# Exploring a minibinder for holo-[acyl-carrier-protein] synthase

The target is holo-[acyl-carrier-protein] synthase from Dictyoglomus.

Target sequence: MENISLEVGLDIIEIERIKNACEKHRNFKERIYSHEELKQLGNKKDIYASLAARFAAKEAFIKALGGKYEGWRWKDIEILYGLNGKPEIRLKNKALEMALQKGVKEIKVSLSHTHKYAVAIVILVR

Starting binder, the first reference: SRIKLRWDGDELYLQIEFPKDIPDEALDALLRAIIRAFNELGFGEIEVVRADPDDKDDPDDDKDGRRFLDIRIRLRPRR

Co-folded model of the target and the binder:
Amino acid sequence: MENISLEVGLDIIEIERIKNACEKHRNFKERIYSHEELKQLGNKKDIYASLAARFAAKEAFIKALGGKYEGWRWKDIEILYGLNGKPEIRLKNKALEMALQKGVKEIKVSLSHTHKYAVAIVILVR
Amino acid sequence: SRIKLRWDGDELYLQIEFPKDIPDEALDALLRAIIRAFNELGFGEIEVVRADPDDKDDPDDDKDGRRFLDIRIRLRPRR
């Protein structure tokens, strides 16, 4: 307890915003989500809730880091199903460097959604 | 959203500030996600000390147009 350092970020987004972005901008999905993220989601019936939750998780991660960071890409912050079927964050390139510079040892992510909203929380353990 | 963290003995106090007019269903979903994340970290019982619907008569909320969620997280001894 007394030696735990935590940083917390969270985000809430309307699922319709993600749906509209995908429909309006053909390159939106490729800019935001990695190939592996899109592969895991496949042709799910309710893909927009899943996409929105992952967008919210990427936002929550950046907020949890705090400070000012440049040069990172959205798709370098991947939300993937791990071995236990729960979501996990995998970091690449600049996003990984940012976490290492902050001294991050463990990352927890939790996702939820309603009919209209996707939410995410990210906890960074240092 | 803005998040303030404070340790108070064996408890972690978390205050979250939201824009006004955030829907209750979104807050409920977020609370569920928060509880899940902290449970997975191994923290014990989570107590919501103050929620915006229970504090709807707060004049400061009306003036600032902000909503707050106050959460207390208690560490429990391992069994």

Every structure here, and every gain, loss or lack of change, is computed rather than measured.

## 1. Phe18 to Leu, Phe38 to Gln, Leu41 to Ile

Binder Phe18 touches target Ile12, while the helix residues Phe38 and Leu41 meet target Ile123, with Leu41 also reaching Lys108. What happens when all three change?

Prediction: Affinity falls sharply, and no reliable pose emerges. Placing polar glutamine against a hydrophobic strand may contribute.

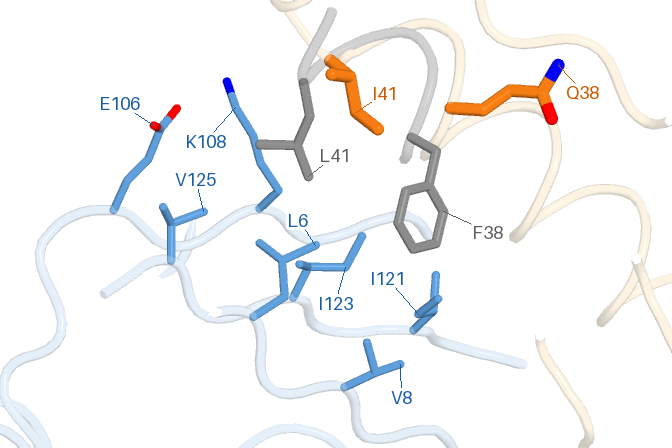
Leu41 to Ile and Phe38 to Gln, overlaid on the reference pose near target Lys108 and Ile123, with old side chains gray, new ones orange and target residues blue. Here and below, any dashes link polar atoms that lie close in one sampled model; the text counts only contacts that most of the models share.

## 2. Ile22 to Met, Glu25 to Val

Loop residue Ile22 rests on target Ile12. Glu25 hydrogen-bonds to target Thr114 and lies against Tyr117. How do these replacements fare?

Prediction: The variant is expected to be a weaker binder. Met22 still meets Ile12, while Val25 retains only packing against Thr114. Either edit could be responsible.

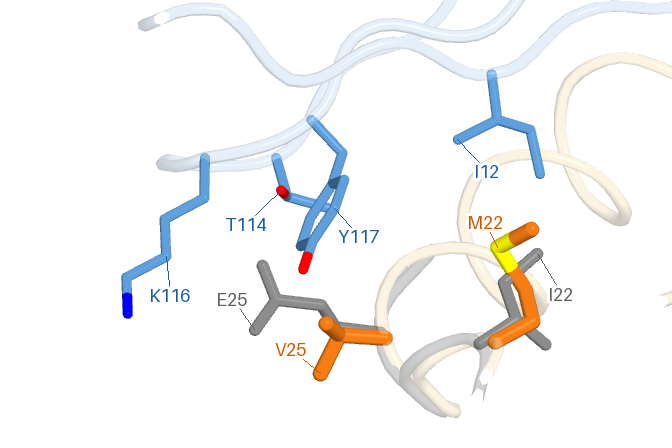
Glu25 to Val and Ile22 to Met, with target Ile12, Thr114 and Tyr117.

## 3. Ile22 to Lys, Leu75 to Met

What follows from changing Ile22, against target Ile12, and strand residue Leu75, against target Met1?

Prediction: The pair is predicted to weaken binding. Both contacts persist, but binder Glu25 leaves target Tyr117. Position 22 may prefer a branched hydrophobic side chain.

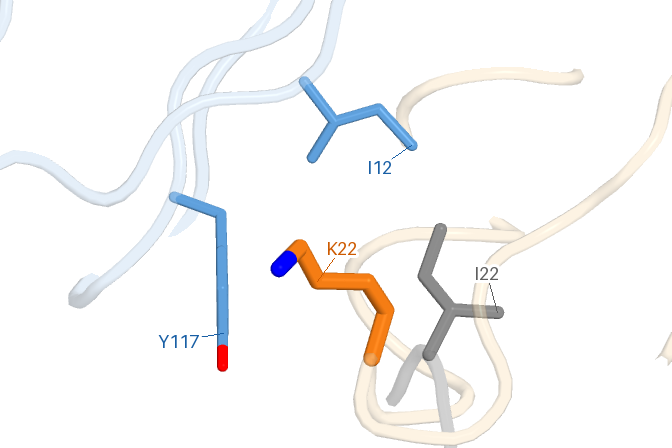
Ile22 to Lys, beside target Ile12 and Tyr117.

## 4. Ala37 to Leu, Phe43 to His

Helix residue Ala37 faces target Ile123, and loop residue Phe43 touches target Leu6. What do leucine and histidine bring?

Prediction: They are expected to reduce affinity greatly. His43 has no lasting contact, while Leu37 spreads across target Lys108 to Ser110, Ile121 and Ile123. Its bulk may crowd the helix against the sheet.

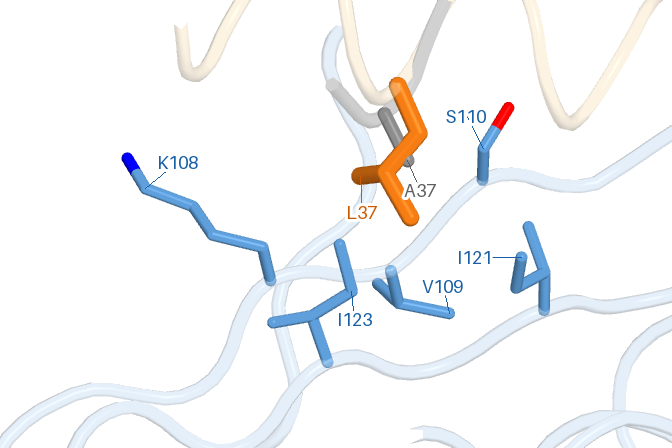
Ala37 to Leu, with target Lys108, Ser110, Ile121 and Ile123.

## 5. Phe18 to Ala, Glu25 to Asp, Phe43 to Tyr

Phe18 touches target Ile12, Glu25 meets Thr114 and Tyr117, and Phe43 meets Leu6. How does binding respond?

Prediction: Affinity is essentially unchanged, and the reference stays. Ala18 and Tyr43 lack steady contacts, and Asp25 touches Thr114 without hydrogen bonding. The lost interactions, including Glu25's hydrogen bond, therefore seem dispensable.

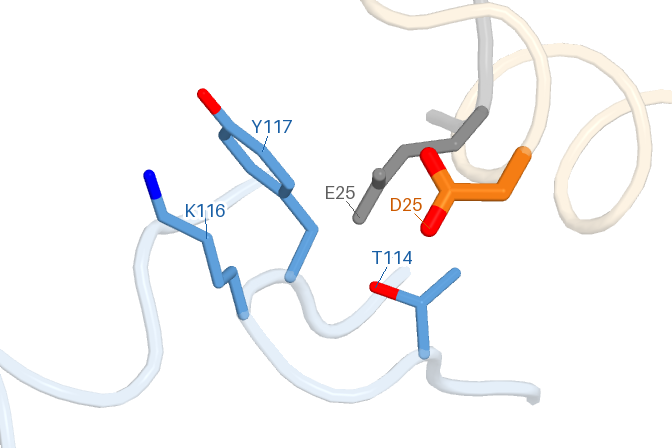
Glu25 to Asp, near target Thr114 and Tyr117.

## 6. Ala29 to Val, Glu40 to Leu

On the helix, Ala29 touches target Val119 and Glu40 forms a salt bridge with target Lys86. What if both become more hydrophobic?

Prediction: Affinity falls. Val29 adds target Thr114, to which binder Glu25 stops hydrogen bonding. Leu40 lies against target Lys108 but cannot pair charges, a possible cost.

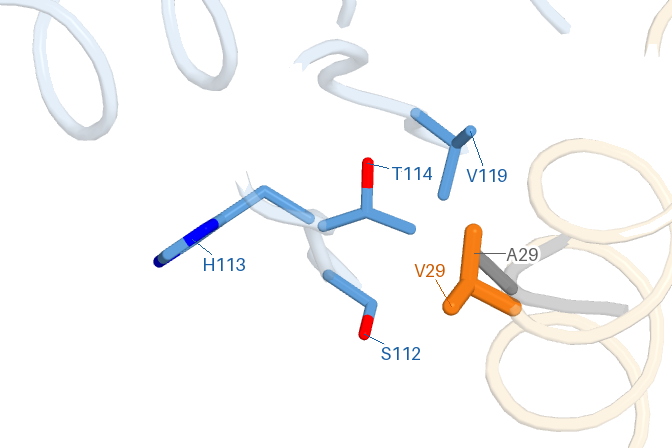
Ala29 to Val, with target Thr114 and Val119.

## 7. Trp7 to Met, Leu30 to Asp

Strand residue Trp7 grazes target Ile4, and helix residue Leu30 sits on target Leu10 and Val119. What do these edits do?

Prediction: A much weaker binder is expected, with no dependable pose. Burying aspartate's charge among hydrophobic side chains is the likely problem.

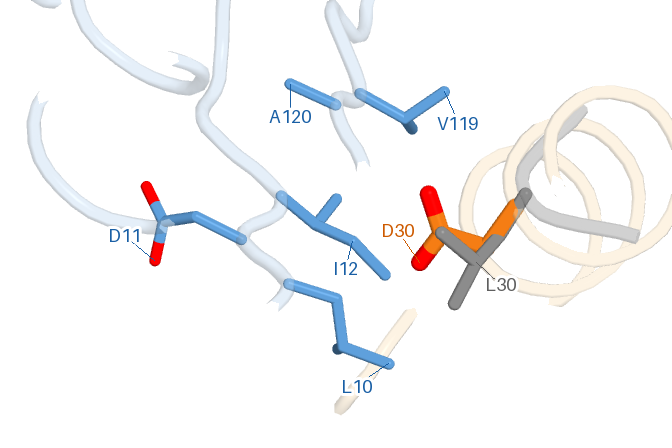
Leu30 to Asp, overlaid on the reference pose near target Leu10 and Val119.

## 8. Ala26 to Val, Ala33 to Ile

Ala26 touches target Tyr117, while Ala33 meets target Ser110 and makes a backbone hydrogen bond to it. What comes of enlarging both?

Prediction: The edits are expected to enhance affinity, and this variant becomes the reference. Val26 adds target Ile12. Ile33 loses the hydrogen bond but covers target Ser110, Leu111 and Val119 to Ile121. Together they probably fill space the alanines left empty.

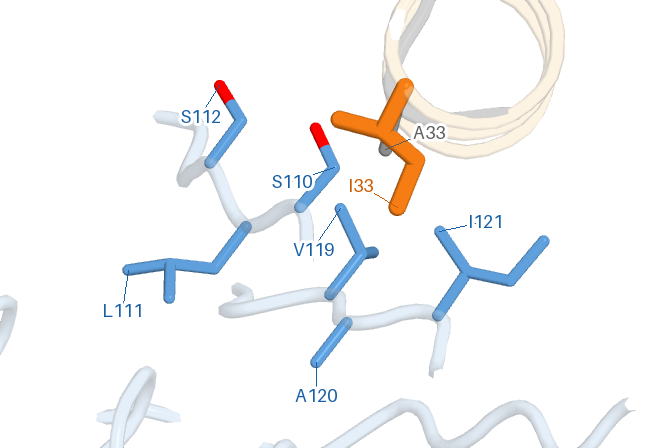
Ala33 to Ile, with target Ser110, Leu111, Val119 and Ile121.

## 9. Glu40 to Ile, Leu75 to Ile

Glu40 now pairs with target Lys86 and Lys108, while Leu75 has no steady partner. How do two isoleucines compare?

Prediction: Binding is predicted to weaken. Ile75 stays off the target, and Ile40 only rests on Lys108, so the lost salt bridges are a plausible cause.

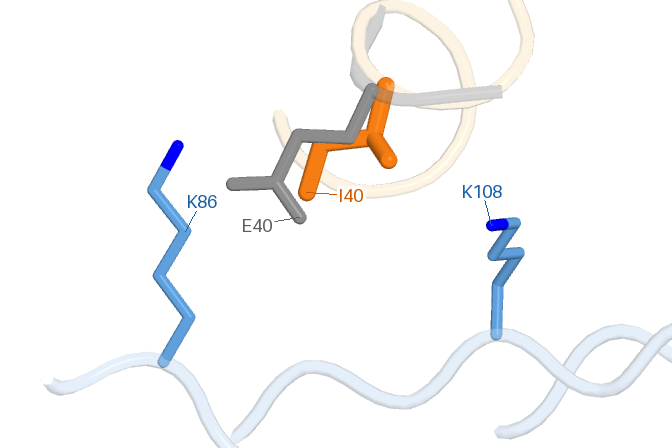
Glu40 to Ile, beside target Lys86 and Lys108.

## 10. Pro23 to Val, Ile33 to Leu, Phe38 to Leu

Loop residue Pro23 touches target Tyr117, Ile33 spans the strands carrying Ser110 and Val119, and Phe38 meets Ile123. What is the combined effect?

Prediction: Affinity drops steeply. Val23 loses its contact, though both leucines keep their predecessors' partners. Side-chain shape may matter more than the contacts reveal.

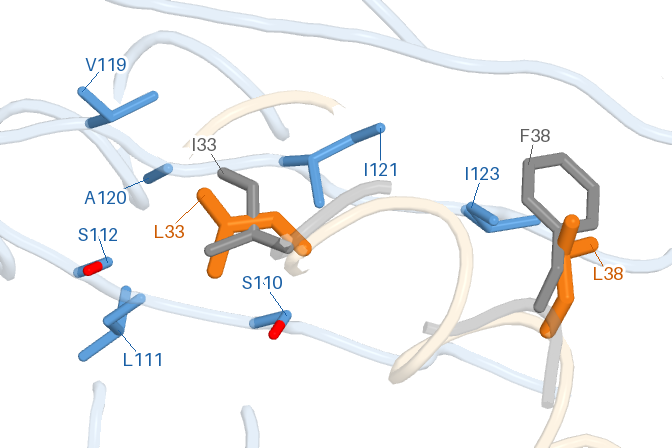
Ile33 to Leu and Phe38 to Leu, with target Ser110, Val119 and Ile123.

## 11. Leu5 to Lys, Phe43 to Tyr

Strand residue Leu5 touches target Val8, and Phe43 touches target Ile4 and Leu6. Where do these edits lead?

Prediction: Affinity holds about level, and the reference is retained. Lys5 forms a salt bridge with target Glu7, perhaps offsetting lost packing. Tyr43 meets target Ile4 and Val125.

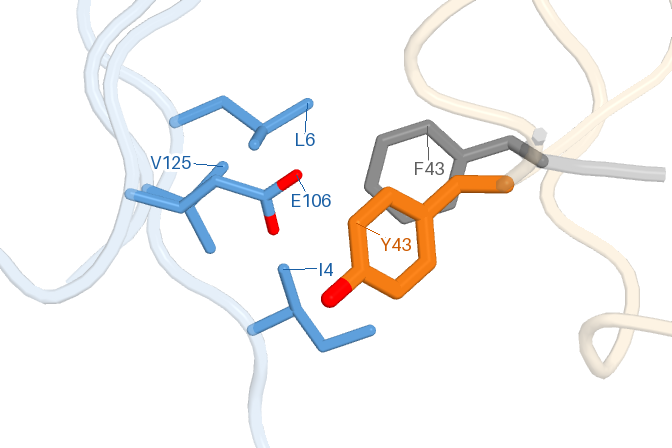
Phe43 to Tyr, near target Ile4, Leu6 and Val125.

## 12. Trp7 to Met, Phe43 to Tyr, Arg67 to Pro

Trp7 and Phe43 both touch target Ile4 and Leu6, while loop residue Arg67 has no lasting contact. How does this trio fare?

Prediction: It is predicted to strengthen binding and becomes the reference. The new side chains make little contact, and binder Glu40 loses its salt bridge with target Lys108. However, binder Leu12 gains target Leu6 and binder Ala37 gains target Ile121, so the benefit may be indirect.

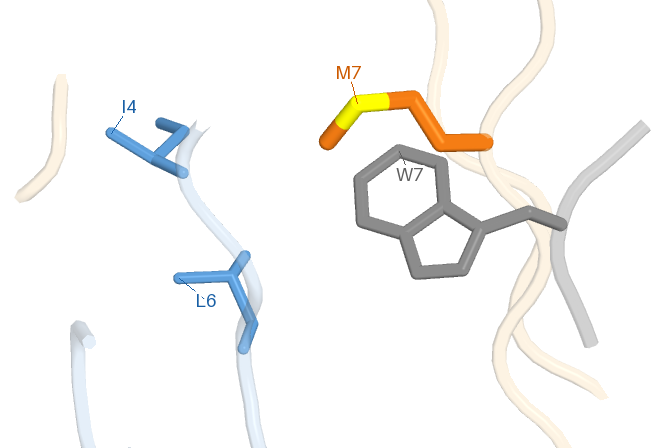
Trp7 to Met, beside target Ile4 and Leu6.

## 13. Pro23 to Glu, Val26 to Ala, Leu41 to Tyr

Pro23 brushes target Tyr117, Val26 meets Ile12 and Tyr117, and Leu41 covers Lys108, Ile123 and Val125. What results from replacing them?

Prediction: A weaker binder is expected. Glu23 gains a salt bridge to target Lys116 and a hydrogen bond to Tyr117, but Ala26 loses Ile12 and Tyr41 trades Ile123 for Leu6. Lost hydrophobic packing may outweigh the polar gains.

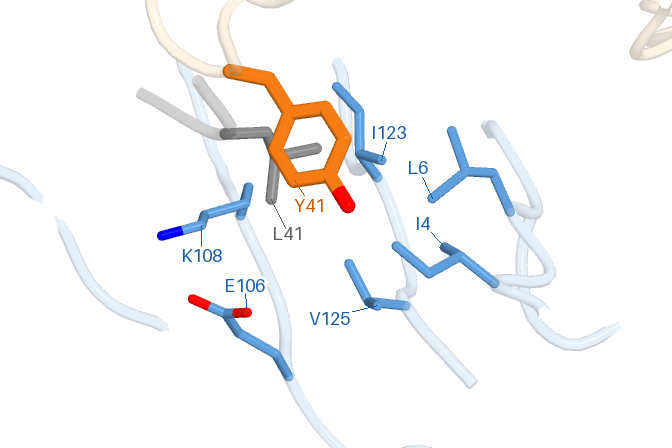
Leu41 to Tyr, with target Leu6, Lys108, Ile123 and Val125.

## 14. Leu30 to Met, Phe38 to Asn

Leu30 now rests on target Ile12 and Val119, and Phe38 on Ile123. What happens with methionine and asparagine?

Prediction: Affinity falls heavily, leaving no trustworthy pose. Small, polar asparagine probably suits this hydrophobic surface poorly, though Met30 could share the blame.

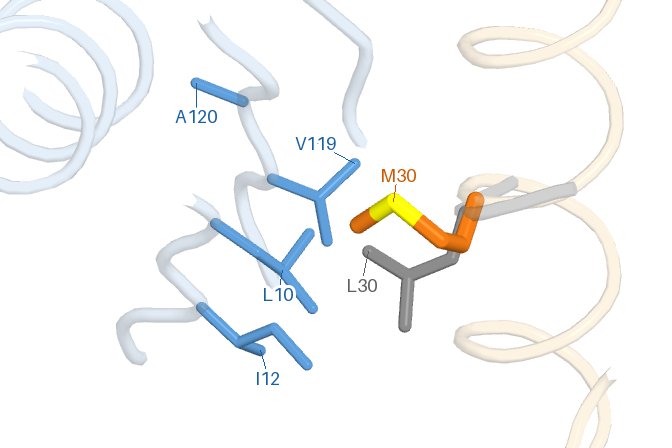
Leu30 to Met, near target Leu10, Ile12 and Val119.

## 15. Glu25 to Pro, Phe38 to Asn, Glu40 to Phe

Glu25 touches target Thr114, Phe38 meets Ile123, and Glu40 only skims Lys86 and Lys108. How does the helix respond?

Prediction: The edits are expected to reduce affinity severely, and the pose is uncertain. Losing the ring at 38 is again suspect, and proline might also disturb the helix.

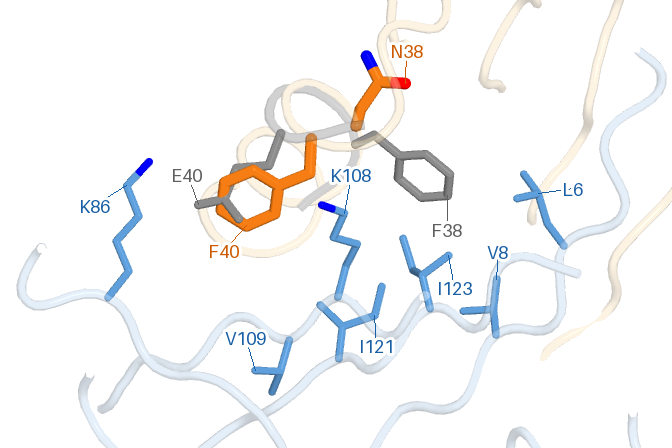
Phe38 to Asn and Glu40 to Phe, with target Lys86, Lys108 and Ile123.

## 16. Glu25 to Val, Phe38 to Leu

What if Glu25, against target Thr114, and Phe38, against target Ile123, both become aliphatic?

Prediction: Binding is predicted to weaken greatly. Both contacts survive, but the Leu12 and Ala37 contacts gained in variant 12 disappear. Val25 accompanied a smaller loss in variant 2, suggesting that leucine cannot replace the aromatic ring.

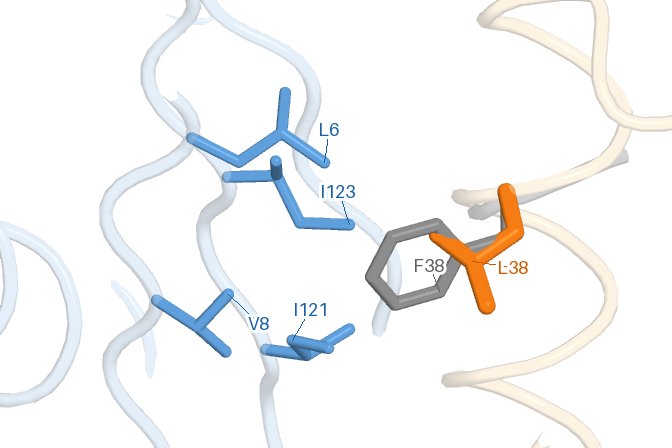
Phe38 to Leu, with target Val8, Ile121 and Ile123.

## 17. Pro23 to Ile, Ile33 to Leu, Glu40 to Asp

Pro23 grazes target Tyr117, Ile33 covers Ser110 to Ser112 and Val119 to Ile121, and Glu40 brushes Lys86 and Lys108. How do these edits compare?

Prediction: Affinity falls substantially. Ile23 settles against Tyr117, Asp40 only grazes Lys86, and Leu33 loses Ile121. With variant 10, this hints that isoleucine fits position 33 better, although both variants also replace Pro23.

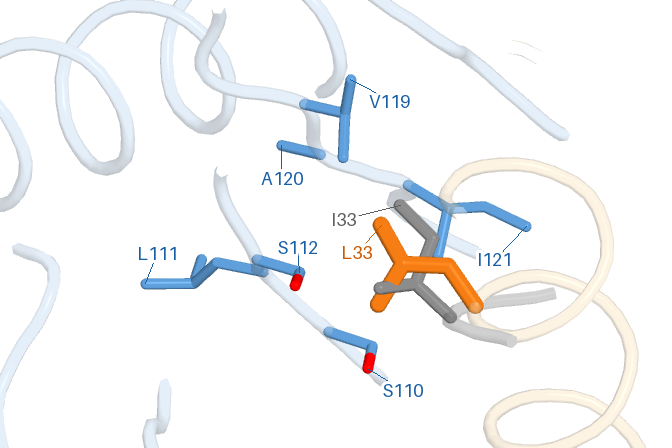
Ile33 to Leu, with target Ser110, Val119 and Ile121.

## 18. Ile16 to Gly, Ile34 to Val

Strand residue Ile16 and helix residue Ile34 both touch target Leu10, and Ile34 also meets Ile121. What does shrinking them do?

Prediction: The variant is expected to be a far weaker binder. Both positions lose Leu10, and the contacts of binder Ile3 and Leu5 shift. A cavity or a glycine-loosened strand could explain this.

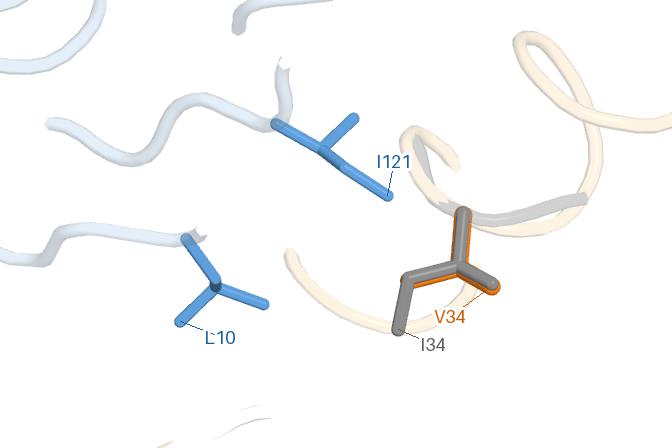
Ile34 to Val, beside target Leu10 and Ile121.

## What does this target want from a binder?

Variant 12 is the best overall, with a confidently modelled interface and stronger predicted binding than the start. It carries Trp7 to Met, Ala26 to Val, Ala33 to Ile, Phe43 to Tyr and Arg67 to Pro.

Final sequence: SRIKLRMDGDELYLQIEFPKDIPDEVLDALLRIIIRAFNELGYGEIEVVRADPDDKDDPDDDKDGRPFLDIRIRLRPRR

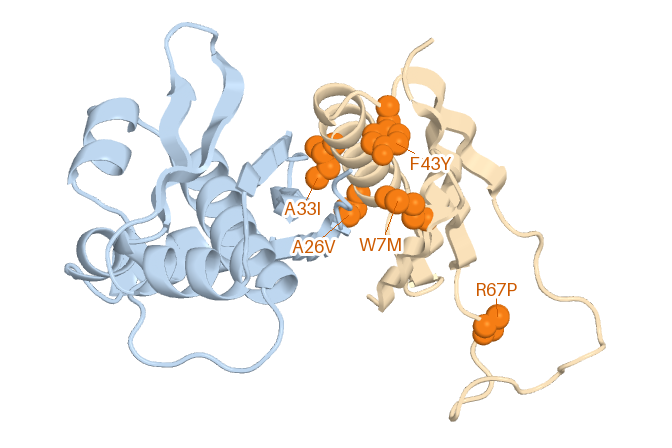
The final complex, with the target pale blue, the binder pale orange and side chains that differ from the start as orange spheres.

The predictions favor a closely fitted hydrophobic helix face across the target's strands. Binder Val26 and Leu30 cover target Ile12, Ile33 and Ile34 meet Ile121, and small Ala37, aromatic Phe38 and Leu41 surround Ile123. From the binder's strands, Ile3 and Ile16 add packing on target Leu10. Binder positions 5, 18 and 43 appear more forgiving, while glutamate seems preferable at 40, near the target's lysines.

Edits always came in groups, so individual preferences remain inferences. The predictions argue against charge at binder position 30, leucine at 33, bulk at 37, shrinking 16 and 34 together and, most consistently, replacing Phe38.